# A nanobody against the HotDog domain of mouse acyl-coenzyme A thioesterase 9

The target is a HotDog ACOT-type domain of mouse mitochondrial acyl-coenzyme A thioesterase 9, an enzyme that hydrolyzes acyl-CoA thioesters. The binder is a 113-residue nanobody. All structures and binding effects described here are computed, and none has been measured.

Target sequence: SYIEVLLPLGTDPELRDKYVTVQNTVRFGRILEDLDSLGVLVCYMHNHNHSTKMSPLSIVTVLVDKIDMCKHSLSPEQDIKFTGHVSWVGNTSMEVKMKMFQLHNDEKYWPVLDATFVMVARDSE

Starting nanobody: QVQLVESGGGLVQPGRSLRLSCAASGYTVEDYFYAWYRQAPGKQRELVASIGKYGAKAYADSVKGRFTISRDNGKNTVYLQMNSLKPEDTAVYYCNVLGRNYWGQGTQVTVSS

Computed backbone of the complex, before any changes:
Amino acid sequence: SYIEVLLPLGTDPELRDKYVTVQNTVRFGRILEDLDSLGVLVCYMHNHNHSTKMSPLSIVTVLVDKIDMCKHSLSPEQDIKFTGHVSWVGNTSMEVKMKMFQLHNDEKYWPVLDATFVMVARDSE
Amino acid sequence: QVQLVESGGGLVQPGRSLRLSCAASGYTVEDYFYAWYRQAPGKQRELVASIGKYGAKAYADSVKGRFTISRDNGKNTVYLQMNSLKPEDTAVYYCNVLGRNYWGQGTQVTVSS
Repeated sequence: SYIEVLLPLGTDPELRDKYVTVQNTVRFGRILEDLDSLGVLVCYMHNHNHSTKMSPLSIVTVLVDKIDMCKHSLSPEQDIKFTGHVSWVGNTSMEVKMKMFQLHNDEKYWPVLDATFVMVARDSE
Repeated sequence: QVQLVESGGGLVQPGRSLRLSCAASGYTVEDYFYAWYRQAPGKQRELVASIGKYGAKAYADSVKGRFTISRDNGKNTVYLQMNSLKPEDTAVYYCNVLGRNYWGQGTQVTVSS
């Protein structure tokens, strides 16, 4: 499974206000919350043959294996793109690889972050 | 007890618009991703759109450019604006809180001449 999420910091001022501080820096903690949610979404999409309506499973992040930032800090005024896919499947666990890109002035997305999350399905009852 | 109530479905002609609403009540924990799914007869339920806690959005390829997901936290409601509707969009539409097993009753959307 593969998913793409757009975060239009460059064109949506209301959204930008939620991700940018008064000191004009990007709130990385909120980015991490989005990545965690993306990991859950990717896992559900991978398991689409399961009955999610009647399933007692919840999916939680148990390990952030690696976060690798590129050399530039995040720009508060350029669009961000997240991508995610399942890279490995165990009995009750999945590894999700996620990437973050940011749009540059020449309209090319440049890699900014690679992340590997380990997600575990748990009995939610 | 969390309840999700979908509304706004109906019978419309191709090319028209509908706006679906998902009202959430009985918050027990926290805001997460909200998602719209749809299920046509004889087919599996598929993700249509999702919106994150801070407004990040994702869409299925089949609806990109036509559907827009949004939320109003003050009303505890998530919306799906569906423009340029096609017969292929005919389905029961469900909203859900991603990461939780809470499902609404669904709302029928039928796109037909």

Residues are numbered sequentially along each chain, without an antibody numbering scheme. The site centers on a target helix that presents acidic E33, D34 and D36, then S37, then hydrophobic L38, V40, L41 and Y44. Strand residues I3, V5 and L7 lie alongside it, with Y19 and R30 near its acidic end.

In the starting model, the nanobody's CDR2 loop covers that end. Its K53 forms a salt bridge with target E33, while its Y54 hydrogen-bonds to E33 and packs against target Y19, R30 and E33. Further along the helix, binder F33 in CDR1 rests on target S37, and binder L98 in CDR3 on target L41 and Y44.

Each mutant is compared with the baseline, meaning the best design so far. Edits always refer to nanobody residues.

## The loops along the helix and strand

The first mutant pairs A58G in CDR2 with G99R in CDR3, and against the baseline the predicted advantage goes to the mutant. Binder G99 only grazes target V40, Y44 and S58, whereas arginine reaches target D36 and forms a salt bridge. At position 58, glycine gives up alanine's packing on target I3, but binder L47 picks up that residue, and binder F33 and A35 settle against target L41. The new charge pair is a plausible source of the gain, though this comparison cannot separate the edits. Both are carried forward.

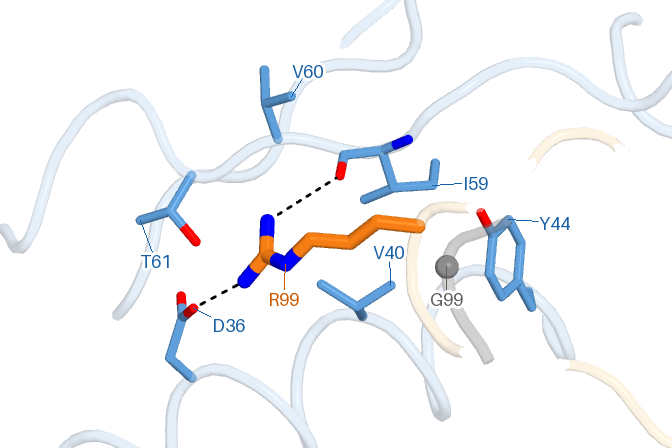
G99R beside target D36, V40 and Y44, with the old side chain gray, the new one orange and target residues blue. Throughout, dashed lines are the polar contacts of just the one model drawn; the text goes by what most predictions agree on, which may be fewer bonds.

G55N, applied to CDR2, yields a binder predicted to be about equivalent to the baseline. Glycine barely reaches target L15, and asparagine only skims L15 and K18. Binder Y54 gains some packing on target K18, but the new amide finds no steady partner, which may be why so little changes. G55 stays.

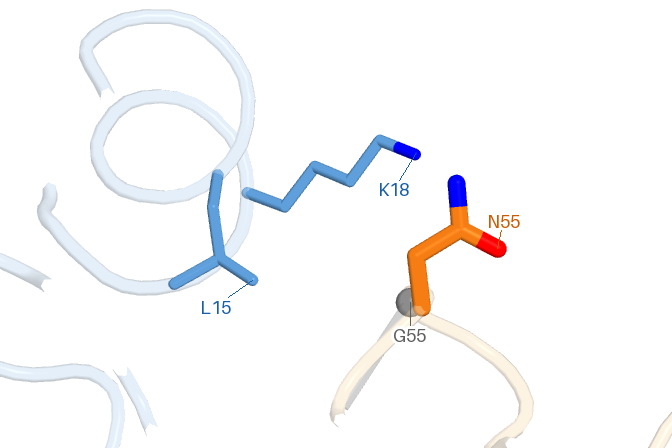
G55N with target L15 and K18.

Next comes Y54E, which hurts predicted binding badly. The tyrosine lies against target Y19, R30 and E33 and hydrogen-bonds to E33. With glutamate, the nanobody cannot be placed with confidence, so there are no new contacts to read. A reasonable inference is that losing the ring removes a broad packing surface, while a negative charge beside E33 adds repulsion. The baseline keeps Y54.

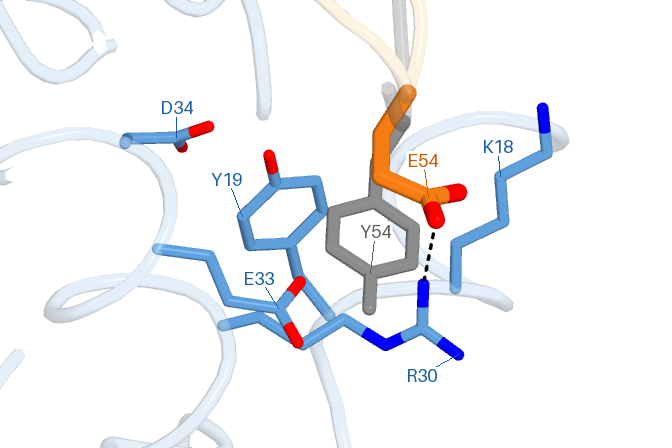
Y54E among target K18, Y19, R30, E33 and D34.

The A56L mutant, also in CDR2, is predicted to bind more strongly than the baseline. Alanine packs only on target L7. Leucine extends to target V5, D34, L38 and F82 as well, filling a mostly hydrophobic recess between strand and helix. Burying that surface apparently outweighs the losses, which include the backbone hydrogen bond from binder K57 to target L6 and the packing of binder L47 on target I3. L56 joins the baseline.

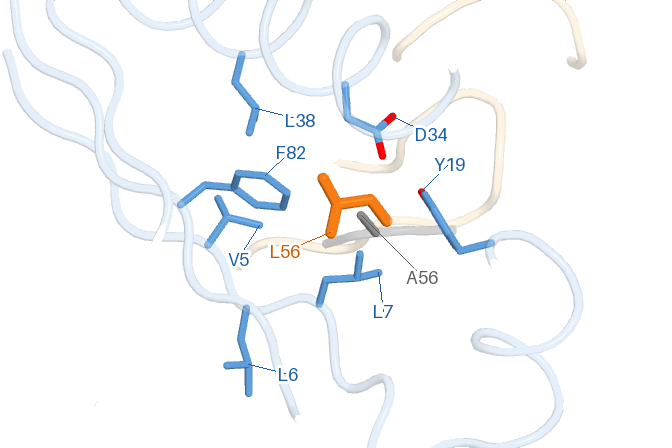
A56L with target V5, L7, D34, L38 and F82.

Now consider L56Y together with N101M in CDR3. The pair greatly weakens predicted binding. Tyrosine at 56 still meets target V5, D34 and L38 but loses L7 and F82, so the larger side chain covers less of the recess. Methionine at 101 packs on target Y44 and L57, where asparagine only brushed Y44. A rigid ring may fit the recess poorly, but either edit could be responsible, and neither is kept.

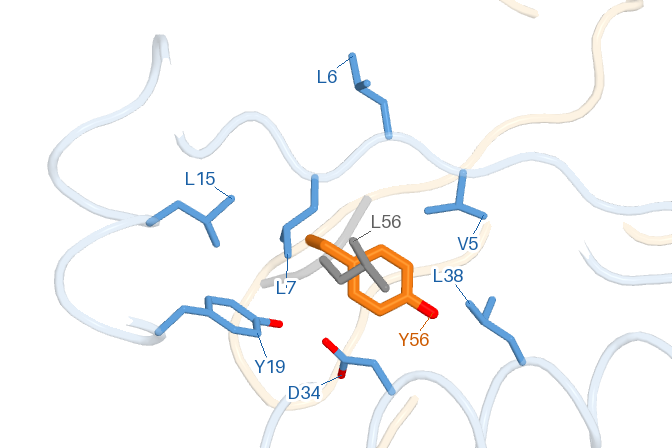
L56Y with target V5, L7, Y19, D34 and L38.

## The middle of the helix and its flanks

With G52T in CDR2 and L98V in CDR3, predicted binding improves. Binder G52 has no steady contact, while threonine packs against target D34 and hydrogen-bonds to it. The shorter valine at 98 keeps target L41 and Y44 but releases S37 and V40. Binder R99 now hydrogen-bonds to target S37, and the framework joins in, with binder Y37 on target H48 and binder Q44 hydrogen-bonded to the backbone of target N49. The gain belongs to the pair, and both edits enter the baseline.

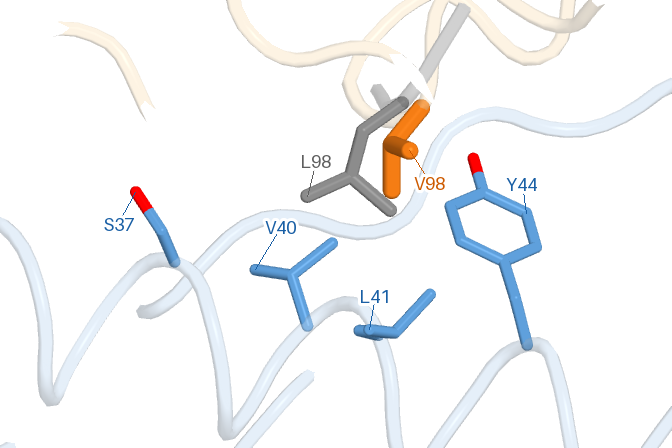
L98V with target S37, V40, L41 and Y44.

K53H plus G55I versus the baseline gives a large predicted advantage to the baseline. Before these CDR2 edits, binder K53 forms a salt bridge with target E33, and G55 lies lightly against target L15 and Y19. Afterward, no reliable binding arrangement emerges. Histidine is shorter than lysine and mostly uncharged, so it may fail to hold E33, and branched isoleucine may strain the loop. Their effects cannot be separated, and both are dropped.

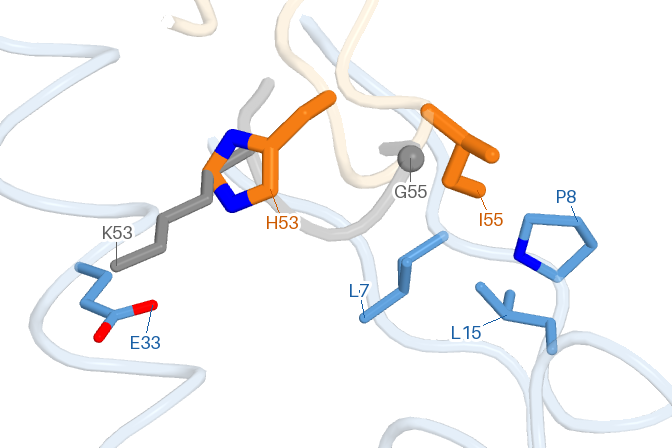
G55I and K53H near target L7, P8, L15 and E33.

T52Y, applied to the baseline, yields a tighter binder in the prediction. Threonine's hydrogen bond to target D34 disappears, but the tyrosine packs across target V5, D34, S37 and L38, spanning strand and helix. Binder L47 also regains target I3, and backbone hydrogen bonds form between binder R99 and target Y44 and between binder N101 and target L57. This single edit suggests that broad packing is worth more here than a small polar contact. Y52 is carried forward.

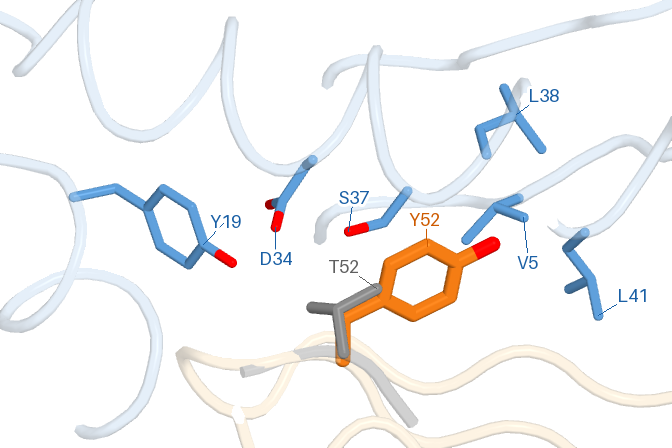
T52Y with target V5, Y19, D34, S37, L38 and L41.

The combination of L56P and R99D hurts predicted binding. Proline at 56 packs on target L7 and Y19, leaving V5, D34 and F82. Aspartate at 99 only grazes target V40, and arginine's salt bridge to D36 and hydrogen bonds to S37 and Y44 are gone. Binder K57 recovers its backbone bond to target L6 and binder K64 pairs with target E4, but these seem insufficient compensation. Either edit could explain the decline, and the baseline stands.

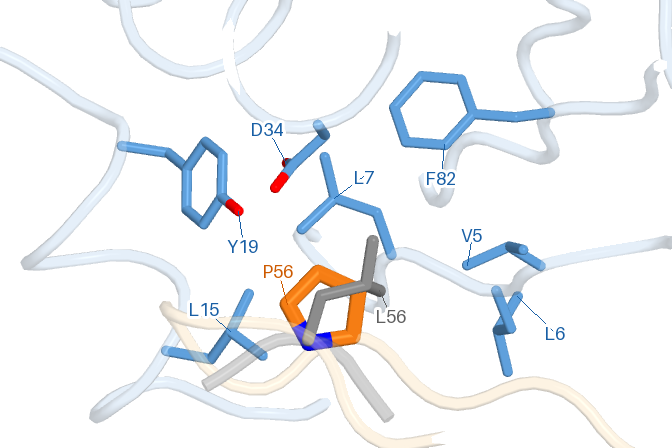
L56P with target V5, L7, Y19, D34 and F82.

The mutant carrying F33L in CDR1 and Y54V in CDR2 is predicted to bind far less strongly than the baseline. Binder F33 normally packs on target S37 and L41, and binder Y54 on target Y19, R30 and E33. With both rings replaced, the model finds no trustworthy placement. Valine has neither tyrosine's reach nor its hydroxyl, although this mutant alone cannot assign the loss. Neither edit is retained.

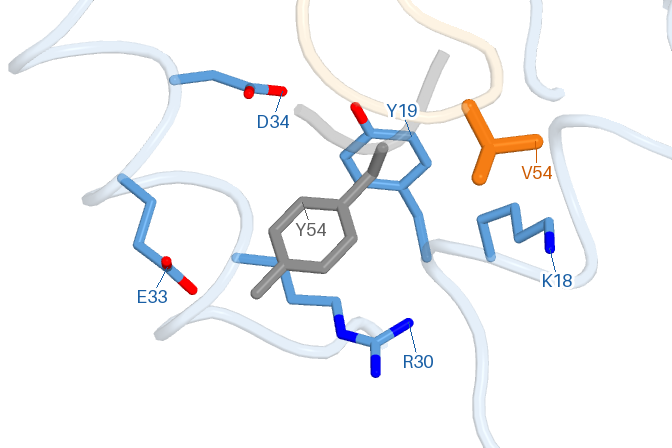
Y54V laid onto the baseline's pose, with target K18, Y19, R30, E33 and D34.

Take R99L next. It sharply reduces predicted binding. Arginine engages target D36, S37 and Y44, whereas leucine makes no lasting contact, despite the hydrophobic V40 nearby. The hydrogen bond from binder Q44 to target N49 is lost too. This isolates position 99 and, in line with the glycine and aspartate versions, suggests that it needs a long, positive side chain able to reach D36. R99 stays.

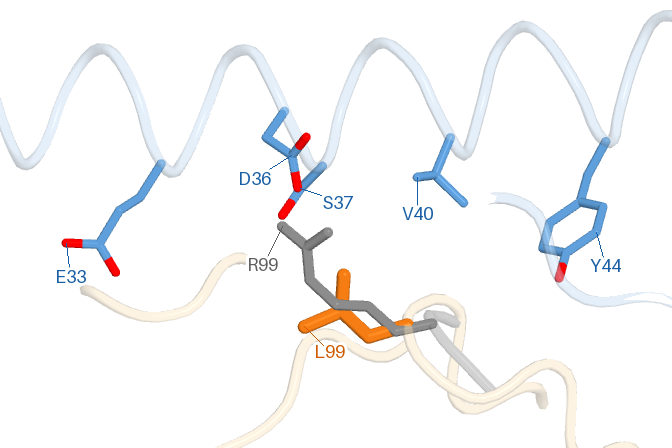
R99L with target E33, D36, S37, V40 and Y44.

With Y52S, predicted binding weakens. Serine hydrogen-bonds to target Y19 and D34 but gives up tyrosine's packing on V5, D34, S37 and L38. Neighboring contacts shuffle, with binder F33 trading target L41 for L38 and binder V98 trading target Y44 for V40. As with threonine, hydrogen bonding from a small side chain seems a poor substitute for the ring, so Y52 remains.

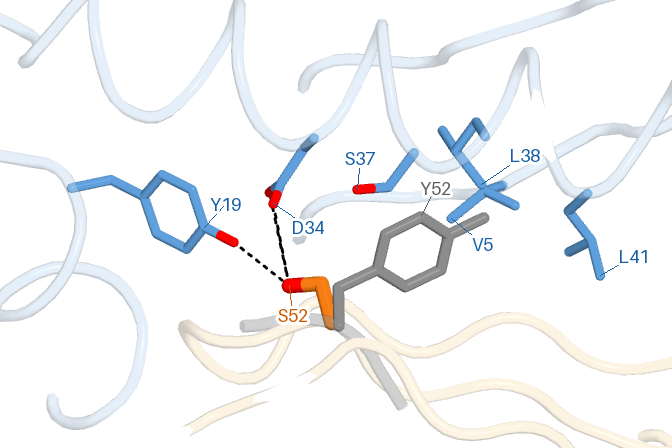
Y52S with target V5, Y19, D34, S37, L38 and L41.

## CDR3 and CDR1 side chains

Y102R in CDR3 versus the baseline is a predicted near tie. Neither tyrosine nor arginine holds a steady contact with the target. A positive charge presumably offers little unless it is placed where it can hold an acidic partner. The edit is not adopted.

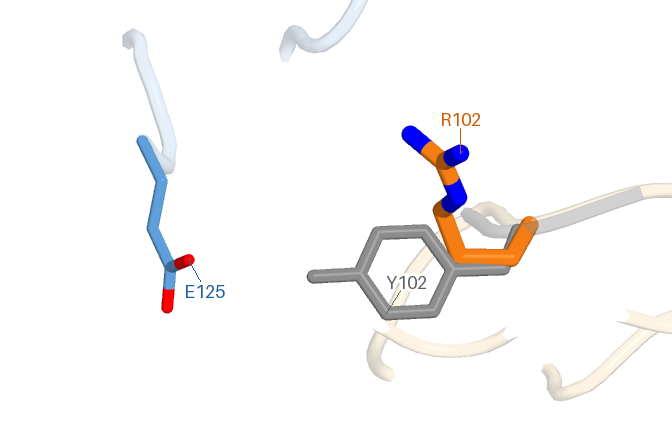
Y102R with target E125.

F33L, applied alone, yields a binder predicted to be roughly equal to the baseline. Leucine keeps the packing on target S37 and loses L41, while binder R99 gains packing on target V40 and loses its backbone bond to Y44. The baseline keeps F33, though its ring appears dispensable. That points to Y54V as the likely cause of the large loss when the two were combined.

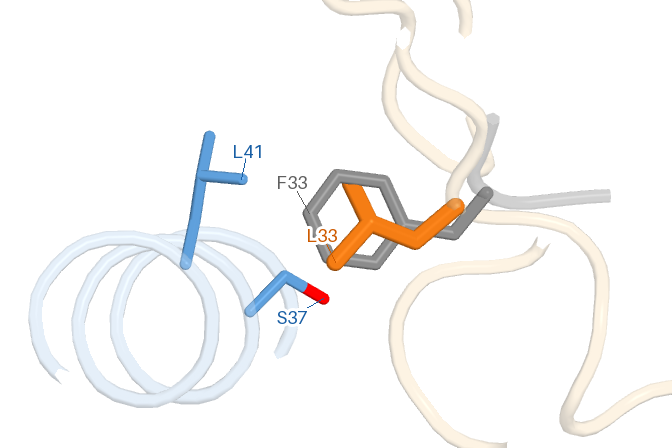
F33L with target S37 and L41.

## The CDR2 face

Y52K together with K57M hurts predicted binding severely. Lysine at 52 forms a salt bridge with target D34 and both hydrogen-bonds to and packs on S37, but it abandons V5 and L38. Methionine at 57 makes a backbone hydrogen bond to target L6, which lysine barely approached. Meanwhile, binder K53 loses its salt bridge to target E33, and binder Y54 slips from target Y19 to K18. The new charge pair seems to come at the expense of established contacts, though neither edit can be blamed alone. Both are discarded.

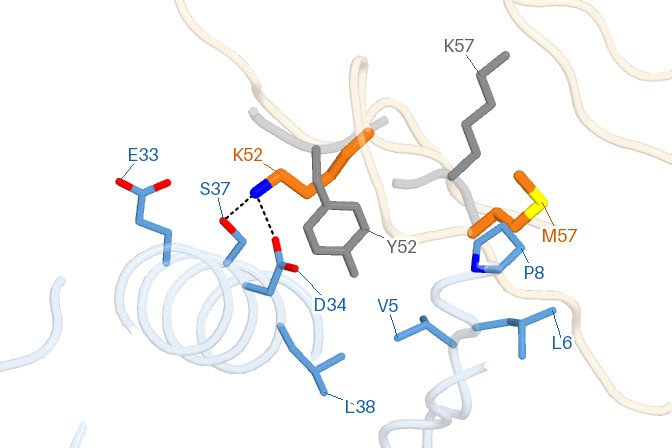
Y52K and K57M with target V5, L6, E33, D34, S37 and L38.

The S50L mutant is predicted to bind much less strongly than the baseline. Serine just reaches target L41, and leucine packs on both I3 and L41, but the whole nanobody shifts. Binder L47 loses those same target residues, and binder Q44 loses its bond to target N49. Despite a new hydrogen bond from binder Y54 to target R30, the likely reading is that leucine crowds space that is already well used. S50 stays.

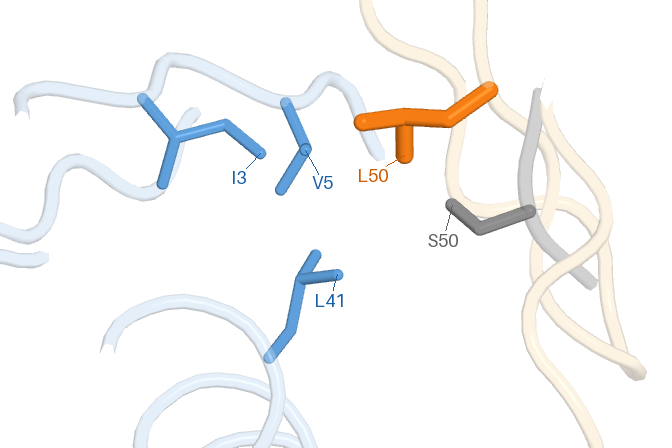
S50L with target I3, V5 and L41.

Now for Y54D, which causes a large drop in predicted binding. Tyrosine's packing on target Y19, R30 and E33 gives way to a complex too uncertain to interpret. Aspartate might be repelled by E33, but uncharged valine probably fares badly here as well. The simplest explanation covering all three replacements is the loss of the ring and its hydroxyl. Y54 is kept.

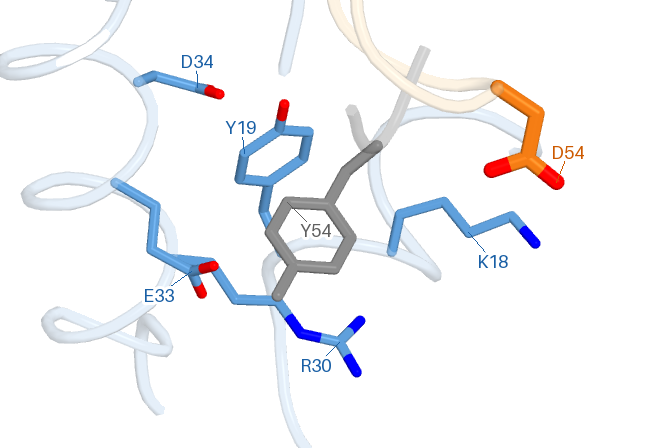
Y54D laid onto the baseline's pose, with target K18, Y19, R30, E33 and D34.

With Y52H and L56E, predicted binding weakens drastically. In the baseline, binder Y52 and L56 both pack on target V5 and D34, with Y52 also covering S37 and L38, and L56 covering L7 and F82. The mutant has no dependable docked structure. Histidine offers a smaller, more polar ring, and glutamate would bring a negative charge into a hydrophobic recess beside D34. Either could matter, and neither is adopted.

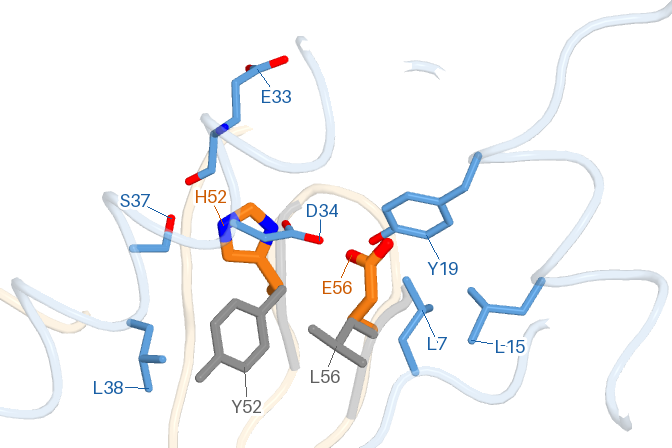
Y52H and L56E laid onto the baseline's pose, with target L7, Y19, E33, D34, S37 and L38.

Y52R plus L56R versus the baseline gives the baseline a wide predicted advantage. These edits replace the same packing residues, and again the nanobody cannot be positioned reliably. Arginine might seem suited to target D34, but the surrounding V5, L7, L38 and F82 are nonpolar, and burying charges against them is probably costly. The individual effects are unresolved, and the baseline is unchanged.

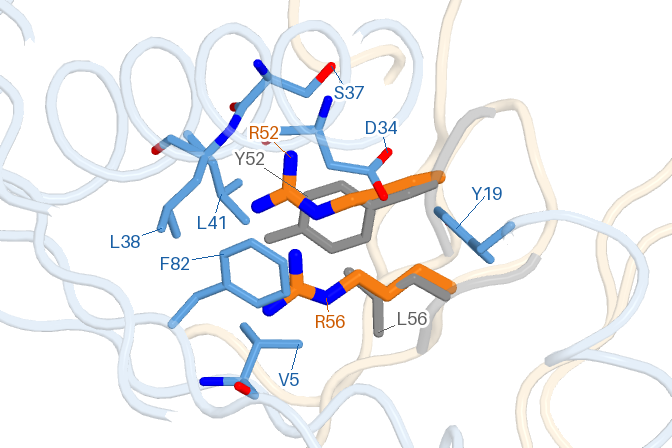
Y52R and L56R laid onto the baseline's pose, with target V5, D34, S37, L38 and F82.

## What this target wants from a binder

The best design is the baseline established by T52Y. Relative to the start it carries G52Y, A56L, A58G, L98V and G99R. It is predicted to bind far better than the starting nanobody, and its interface is modelled with confidence.

Final nanobody: QVQLVESGGGLVQPGRSLRLSCAASGYTVEDYFYAWYRQAPGKQRELVASIYKYGLKGYADSVKGRFTISRDNGKNTVYLQMNSLKPEDTAVYYCNVVRRNYWGQGTQVTVSS

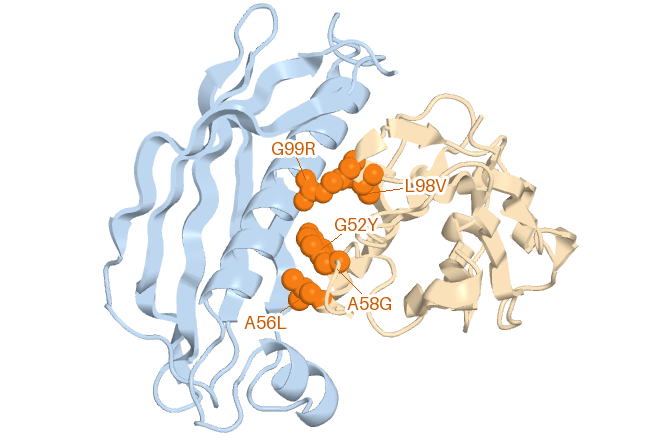
The final complex, with the target pale blue, the binder pale orange and side chains that differ from the start shown as orange spheres.

The predictions favor aromatic and hydrophobic packing in CDR2. Binder position 54 calls for tyrosine against target Y19, R30 and E33. Position 52 does best with tyrosine spanning target V5, D34, S37 and L38, and position 56 with leucine in the recess by target V5, L7 and F82.

Positive charge is favored where it reaches an acid without displacing that packing. The clearest case is binder R99 with target D36. Binder K53 with target E33 also looks worth preserving, although it is never edited alone.

Further along the helix, the models place binder V98 on target L41 and Y44, and binder N101 against the backbone of target S55 and L57. Framework residues complete the interface, with binder L47 on target I3, L41 and M45, and binder Q44, R45 and W103 around target H48 and N49. Binder positions 33, 55 and 102 tolerate the single edits tried.

The predictions argue against added bulk at 50, small polar residues at 52, acidic or small residues at 54, and leucine in place of R99. On the evidence of paired edits, they also disfavor charges at 52 and 56, where the target appears to reward well-fitted packing despite the nearby D34.